# Mutating an antibody Fv against a bacterial four helix bundle protein

Target, a four helix bundle protein: MAIRRFEDIEGWQLARGLTKRAYAVAMRGAFAKDFGLRDQITRASGSAMHNIAEGFDGGSNAEFVKFLRYSQRSCSEAQSQLYVAFDQGYITQDEFDSLYEQAAKTHAKVGGFIRYLLNTR

Starting heavy chain (HC) and light chain (LC), each numbered sequentially: VH: QVQLQQSGPRLVRPSQTLSLTCAISGDSVSNSKIAWSWIRQSPSRGLEWLGRTISNPEIRNKYAVSVESRITVNPDTSRNQFTLQLNSVTPEDTALYYCAREVITEDDPNYFGYWGQGTLVTVSS VL: QSALTQPASVSGSPGQSITISCTGTSSDDVDLEFVHWYQQHPDKAPKVLLYEVSNRRSGVSSRFSGSKSGNTASLTISGLQAEDQADYHCQSINLDALNVFGGGTKLTVL

Folding the sequences together gives this model.
């Protein structure tokens, strides 16, 4: 698949989905009143998305890979924060499982894209 | 089933060119998702990846730094094979040589899943 | 000099667990997230045991497991058996897409 803009990147599309769902739960009920955790998880999910876009505009594949690694770290940060949200009762078990899996899928897809980019011209 | 069958000389004199051939069955040397590699093994150096060819304009053909000035890896689509040529050999090039197949896609791991039978090449006077 | 360092040899008795390490010599050049592990018996080509750190290839015993911490990947063989006596190789790629193998580890089963 030809990639002409960052929106064509599957990892970005998955990270956008993660961000949308993270905002939806974080702006709800008691979660919305926990300003610290709310800001952390919306920033982490947003960073997963935005690092891909920023790296795409970089000058080299090596620079792009560095930003893609930042995106993967942000997915892991969001997963850690989901445990706190669950332990505080802000999200259900089903919501935790769904968001955790979305972050894991995003992380894996970005990893495969990194591997592929290292082989490209 | 993918199979790799190697052929070539087992004795080469110093300063000559080492040439080996790997014939492919069950896949195509022109498959744009597949890299075709040469790997060698010696007691002192272990496994050393030497280089690859791939029929995909988006993917780089690459060679190991240690041999890049002396190596060529060429596909032969008419015979469905690929070759190794290593120029100006010395006794340090004595090794067991393998050809190997690697998948290069976004979703597939890049391990070497299929290997030839190996060819022991001695470089000696 | 290889960018991946393995011990030259390890040994263990049947039933024991052993671990083989694979350490990057420069963290900027080799990404251990892509490390693969191969087993090689005498006079045979290497065969893949684990790919991308911890994933077992189909048909590989659950006695083989992999992990990564910092700049070191590890292959662990539990319940050691005589047939495990072989050479073990790690492999990954660097930032220039060059395939890099470790020096290899000879496992002796006592």
């Amino acid at each position: 698949m030809a990639i002409r803009r960052f929106e064509d990147i599957e990892g970005w599309q998955l990270a956008r989905g993660l961000t949308k769902r993270a905002y939806a739960v974080a702006m709800r009920g008691a979660f919305a009143k926990d300003f610290g955790l709310r800001d952390q998880i919306t920033r982490a999910s947003g960073s997963a998305m935005h690092n891909i876009a920023e790296g795409f505009d970089g000058g080299s594949n090596a620079e792009f890979v560095k930003f893609l690694r930042y995106s993967q770290r942000s997915c892991s940060e969001a997963q850690s924060q989901l445990y706190v949200a669950f332990d505080q009762g802000y999200i259900t078990q089903d919501e935790f499982d769904s968001l955790y899996e979305q972050a894991a899928k995003t992380h894996a897809k970005v990893g495969g894209f990194i591997r592929y980019l290292l082989n490209t011209r | 089933q993918v199979q790799l069958q190697q052929s070539g000389p087992r004795l080469v004199r110093p300063s000559q060119t080492l040439s080996l051939t790997c014939a492919i069955s069950g896949d195509s040397v022109s498959n744009s998702k597949i890299a075709w590699s040469w790997i060698r093994q010696s007691p002192s150096r272990g496994l050393e990846w030497l280089g690859r060819t791939i029929s995909n304009p988006e993917i780089r053909n690459k060679y190991a730094v240690s041999v890049e000035s002396r190596i060529t890896v060429n596909p032969d689509t008419s015979r469905n094979q690929f070759t190794l040529q290593l120029n100006s050999v010395t006794p340090e090039d004595t090794a067991l040589y393998y050809c190997a197949r690697e998948v290069i896609t976004e979703d597939d791991p890049n391990y070497f899943g299929y290997w030839g039978q190996g060819t022991l090449v001695t470089v000696s006077s | 000099q290889s960018a991946l360092t393995q011990p030259a040899s390890v040994s263990g008795s049947p039933g024991q667990s052993i671990t083989i390490s694979c350490t990057g010599t420069s963290s900027d050049d080799v990404d251990l997230e892509f490390v693969h592990w191969y087993q090689q018996h005498p006079d045979k080509a290497p065969k893949v045991l684990l790919y991308e750190v911890s994933n077992r290839r189909s048909g590989v015993s659950s006695r083989f497991s992999g992990s990564k911490s910092g700049n070191t990947a590890s292959l662990t063989i539990s319940g050691l058996q005589a047939e495990d006596q072989a050479d073990y190789h790690c492999q990954s790629i660097n930032l220039d897409a060059l395939n890099v193998f470790g020096g290899g580890t000879k496992l002796t089963v006592l």

All structures here are computed, so read every binding effect as a prediction rather than a measurement.

## Mutant 1

HC I104 rests against target N119, and LC D31 forms a salt bridge with target R69. Is HC I to V at position 104, with LC D to E at position 31, enhancing, neutral or detrimental for affinity?

Prediction: Detrimental. Both mutations are conservative, yet no reliable binding pose emerges, so contacts cannot explain the loss.

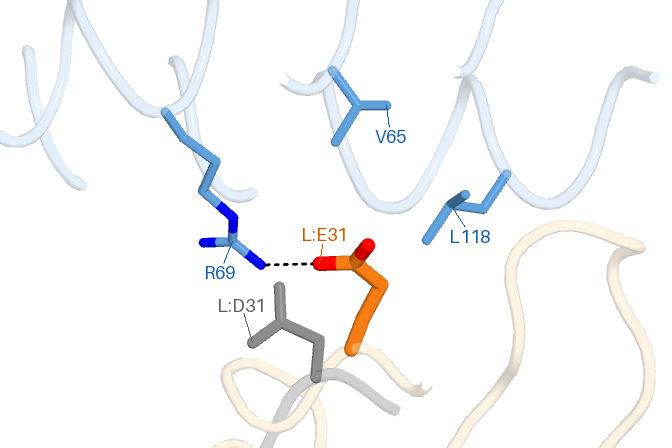
LC D to E at position 31 near target V65, R69 and L118, with the old side chain gray, the new orange and the target blue. Here and below, any dashes link polar atoms that lie close in one sampled model; some don't hold up in repeat predictions, and the text doesn't count them.

## Mutant 2

HC E102 has no steady contact, HC D108 makes a backbone hydrogen bond with target R115, and HC N110 lies against that arginine. Is binding up, down or flat after HC E to Q at position 102, D to E at 108 and N to A at 110?

Prediction: Sharply up, and this becomes the baseline. HC E108 keeps the backbone bond, while HC Q102 and A110 graze target N119. Packing grows on target G112, Y116 and L118, though HC CDR2 loses contacts with N119. Shedding a charge and some bulk may seat HC CDR3 better, but no mutation is isolated.

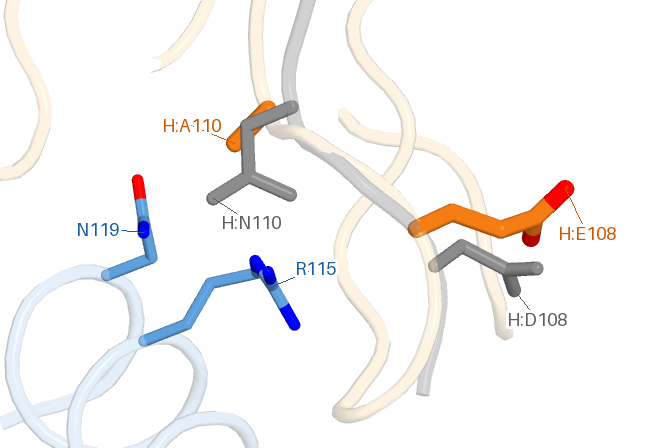
HC N to A at position 110 and D to E at 108, with target R115 and N119.

## Mutant 3

HC I104 now touches target Y116 and N119, and LC D31 meets target R69 and L118. On this baseline, does HC I to V at position 104, with LC D to E at 31, give a stronger binder, a weaker binder or no change?

Prediction: Stronger binder, and both mutations carry forward. HC V104 sits against target N119 and T120, LC E31 keeps both partners, and HC Q102 gains a hydrogen bond to N119. The same pair hurt earlier, so its value seems to depend on the remodelled HC CDR3.

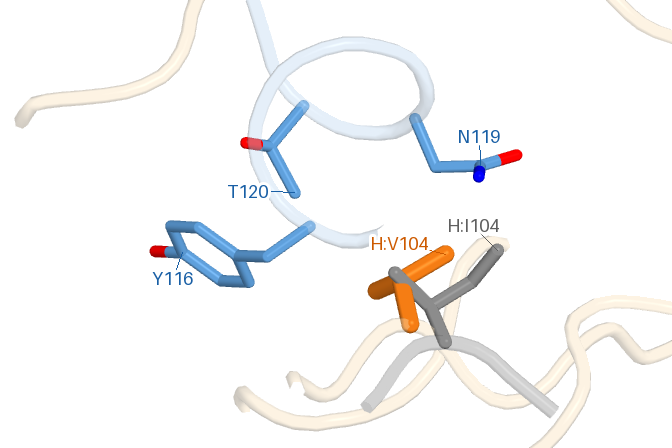
HC I to V at position 104, with target Y116, N119 and T120.

## Mutant 4

HC R60 has no stable partner, and HC E108 has its backbone bond with target R115. Would HC R to G at position 60 and E to D at 108 improve on the baseline?

Prediction: No, a large setback. Contacts at both sites are unchanged, but HC Q102 loses target N119 and LC L95 loses target V65. Glycine's flexibility or the shorter acid may shift the loops.

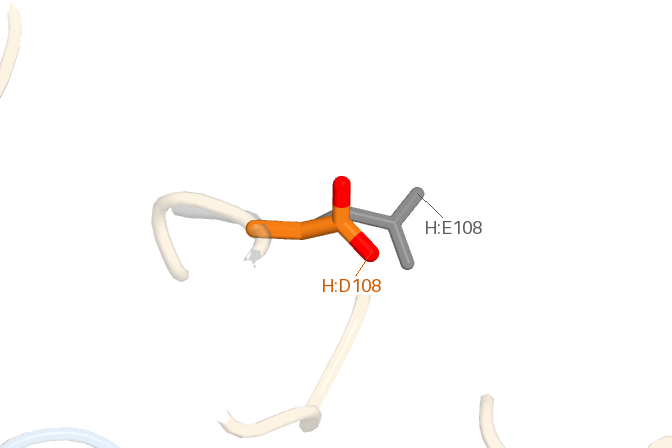
HC E to D at position 108, with no target residue near enough to draw.

## Mutant 5

HC R52 bonds to target T120's backbone, HC E58 pairs with target R4, and LC L95 contacts target N61, A62 and V65. Classify HC R to H at position 52, HC E to W at 58 and LC L to I at 95 together: enhancing, neutral or detrimental?

Prediction: Strongly detrimental. The complex has no dependable pose. Plausibly, histidine lacks arginine's reach and tryptophan cannot replace a salt bridge.

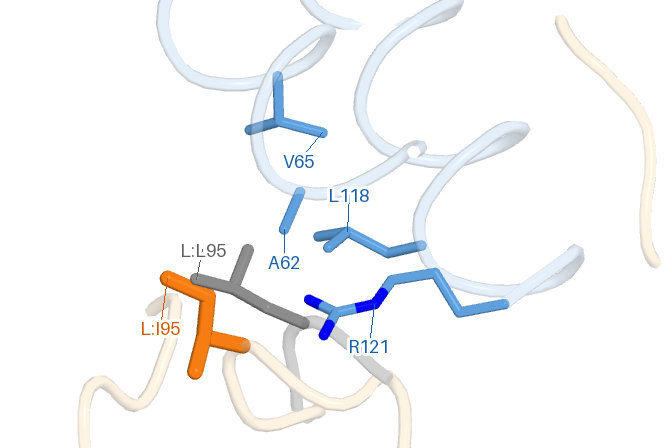
LC L to I at position 95, with target A62, V65, L118 and R121.

## Mutant 6

HC E58 pairs with target R4, while LC A97 skims target N61, L118 and R121. Up, down or flat: binding after HC E to M at position 58 and LC A to Y at 97?

Prediction: Down. Tyrosine packs against all three neighbours, but methionine holds nothing and LC L95 loses its backbone bond to target N61. The added packing apparently cannot repay the polar losses.

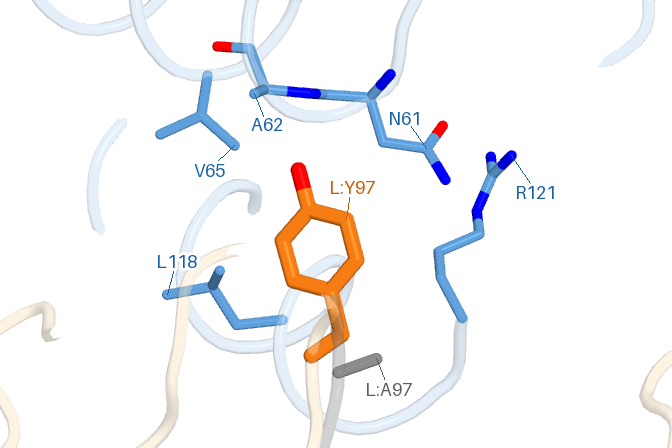
LC A to Y at position 97, with target N61, L118 and R121.

## Mutant 7

LC E33 pairs with target R69, and LC I93 leans on target L118. Where does LC E to D at position 33, with I to T at 93, belong: stronger binder, weaker binder or no change?

Prediction: Essentially no change, so the baseline stays. Both smaller residues keep their contacts, suggesting some tolerance of size.

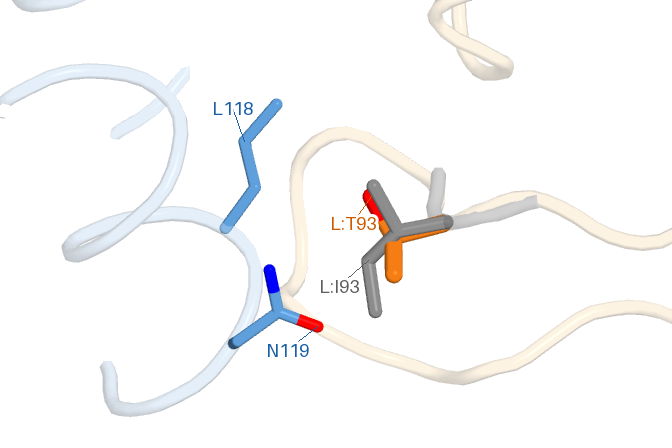
LC I to T at position 93, with target L118 and N119.

## Mutant 8

HC T105 brushes target G112, R115 and Y116, while HC P109 grazes R115 and HC E108 makes a backbone bond with it. Would HC T to R at position 105, E to I at 108 and P to E at 109 improve the baseline?

Prediction: No, a large setback, with no trustworthy pose. Adding bulk and removing proline's constraint may distort the loop.

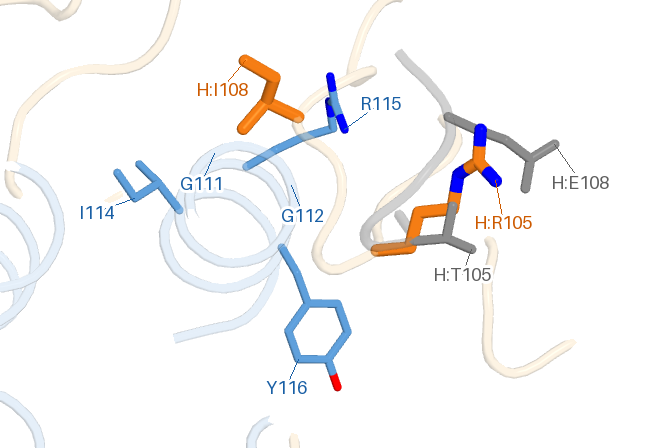
HC E to I at position 108 and T to R at 105, overlaid on the baseline pose near target G112, R115 and Y116.

## Mutant 9

HC V104 contacts target N119 and T120, and LC I93 contacts target L118. Is HC V to D at position 104, with LC I to K at 93, enhancing, neutral or detrimental?

Prediction: Strongly detrimental. No convincing pose forms, probably because burying charges at these packing sites costs them their hydration.

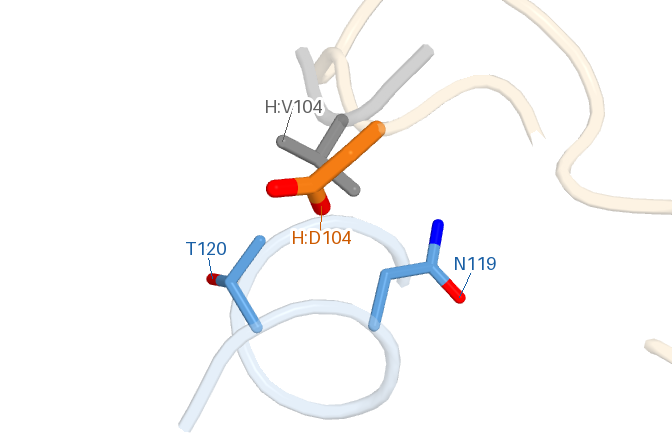
HC V to D at position 104, with target N119 and T120.

## Mutant 10

LC I93 rests on target L118, and LC N99 scarcely reaches target N119. Is binding up, down or flat after LC I to V at position 93 and N to Q at 99?

Prediction: Up, giving a new baseline. Valine keeps target L118, glutamine hydrogen bonds to target N119, and LC A97 settles against target L118 and R121. Glutamine's extra methylene plausibly supplies the reach, though either mutation may contribute.

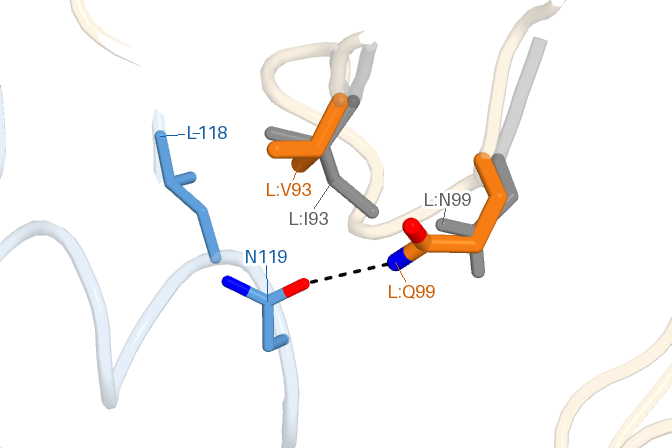
LC I to V at position 93 and N to Q at 99, with target L118 and N119.

## Mutant 11

HC E108 has its backbone bond with target R115, and LC N94 grazes target L118. Does HC E to Y at position 108, with LC N to L at 94, give a stronger binder, a weaker binder or no change?

Prediction: Weaker binder. Both new residues only skim the target. The backbone bond disappears, as does HC Q102's bond to target N119, suggesting that HC CDR3 shifts.

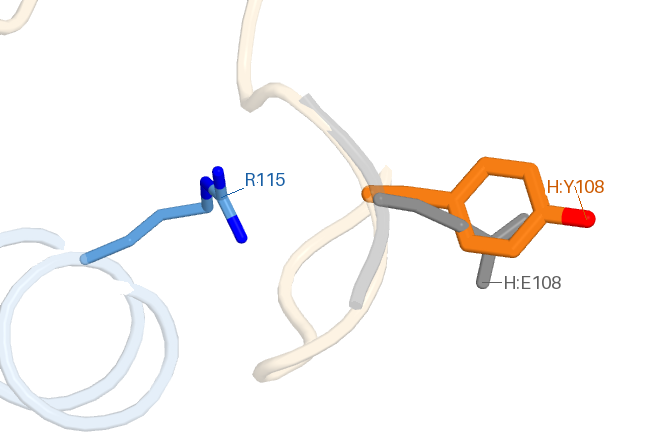
HC E to Y at position 108, with target R115.

## Mutant 12

HC R52 bonds to target T120's backbone, while LC E31 engages target R69 and L118. Would HC R to L at position 52 and LC E to S at 31 improve the baseline?

Prediction: No, a setback. Leucine makes no lasting contact and serine hardly reaches either partner. The lost hydrogen bond and salt bridge may both matter.

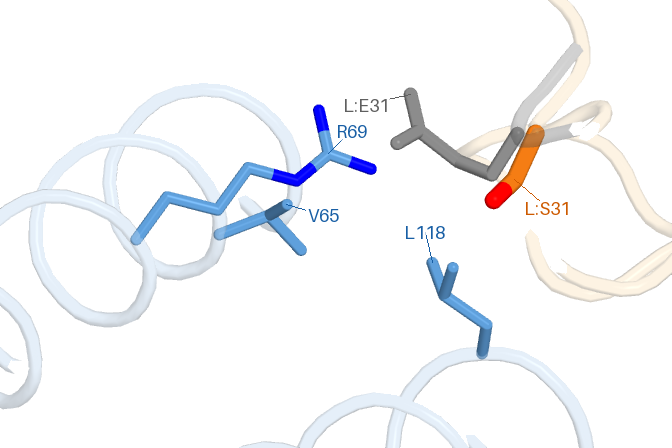
LC E to S at position 31, with target V65, R69 and L118.

## Mutant 13

HC E106 and D107 both pair with target K109. HC E106 also covers target G112, F113 and Y116, near the like-charged target E10, and LC A97 touches target L118 and R121. Classify HC E to A at position 106, HC D to Y at 107 and LC A to M at 97 together: enhancing, neutral or detrimental?

Prediction: Strongly detrimental. Both salt bridges vanish, and alanine misses target F113 and Y116. These losses likely outweigh tyrosine's hydrogen bond to target E10 and methionine's broader packing.

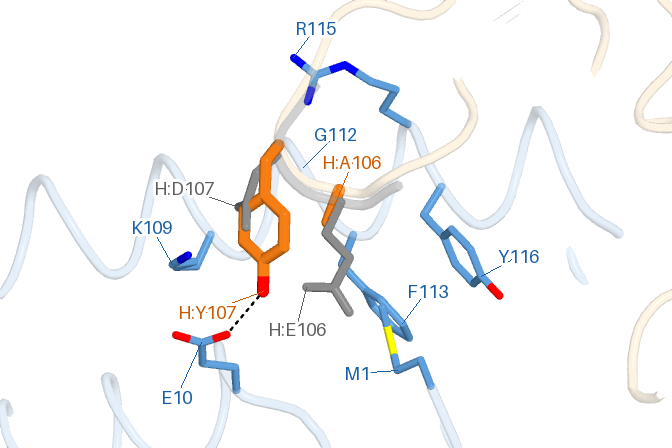
HC E to A at position 106 and D to Y at 107, with target E10, K109, F113 and Y116.

## Mutant 14

HC V104 lies against target N119 and T120, and LC V93 against target L118. Up, down or flat: binding after HC V to I at position 104 and LC V to T at 93?

Prediction: Far down. Threonine adds a bond to target L118's backbone, but isoleucine trades target T120 for Y116, and HC Q102 loses target N119. Threonine was tolerated in mutant 7, so isoleucine is the likelier cause.

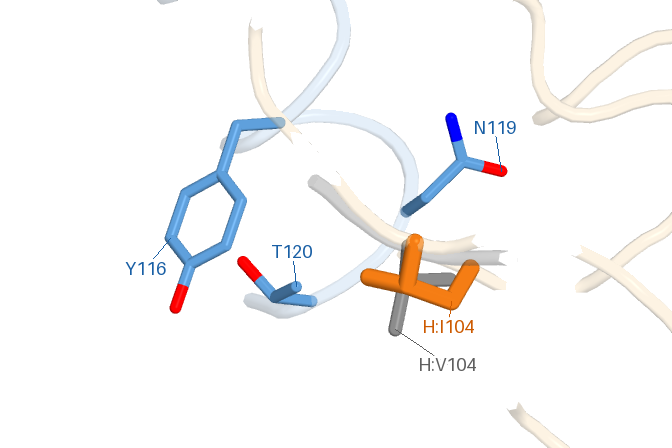
HC V to I at position 104, with target Y116, N119 and T120.

## Mutant 15

HC I59 touches target T120, and LC E33 pairs with target R69. Where does HC I to Q at position 59, with LC E to Q at 33, belong: stronger binder, weaker binder or no change?

Prediction: About no change, and the baseline stands. Neither glutamine holds a contact. LC E31 and HC R52 may cover the same target residues adequately.

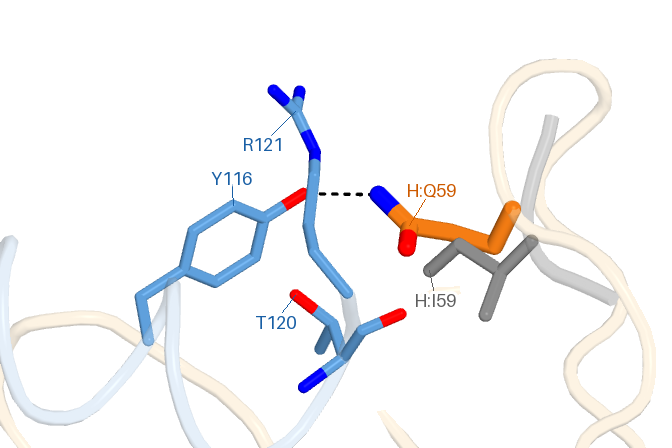
HC I to Q at position 59, with target Y116, T120 and R121.

## Mutant 16

LC E52 forms a salt bridge with target R115, and LC L95 contacts target N61, A62, V65 and L118. Would LC E to W at position 52 and L to Q at 95 improve the baseline?

Prediction: No, a large setback, with the pose left uncertain. Removing a charge pair and placing an amide on a nonpolar patch could each be responsible.

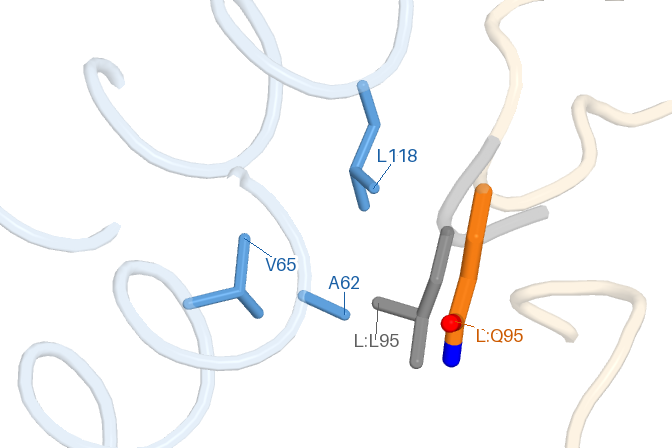
LC L to Q at position 95, with target A62, V65 and L118.

## What the target favors

The best design is mutant 10, predicted to bind far better than the start. It carries HC Q102, V104, E108 and A110, with LC E31, V93 and Q99.

Its sequence: VH: QVQLQQSGPRLVRPSQTLSLTCAISGDSVSNSKIAWSWIRQSPSRGLEWLGRTISNPEIRNKYAVSVESRITVNPDTSRNQFTLQLNSVTPEDTALYYCARQVVTEDEPAYFGYWGQGTLVTVSS VL: QSALTQPASVSGSPGQSITISCTGTSSDDVELEFVHWYQQHPDKAPKVLLYEVSNRRSGVSSRFSGSKSGNTASLTISGLQAEDQADYHCQSVNLDALQVFGGGTKLTVL

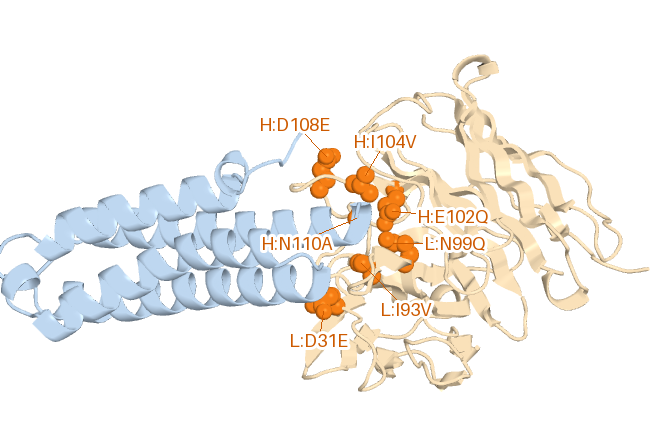
The final complex, with the target pale blue, the binder pale orange and mutated side chains as orange spheres.

The predictions favor acids facing the target's basic residues: HC E106 and D107 at K109, HC E58 at R4, LC E52 at R115 and LC E31 at R69. Around target L118 they favor nonpolar packing from LC F34, V93, L95 and A97. At target N119 and T120 they favor hydrogen bonds from HC Q102, HC R52 and LC Q99, beside a compact HC V104. Glutamate fares best at HC 108, perhaps by shaping the loop, while HC I59 and LC E33 appear replaceable.

Because the mutations come in groups, these preferences are inferences. The predictions discourage placing charges at packing sites, trading salt bridges for bulk, and disturbing the bond between HC Q102 and target N119.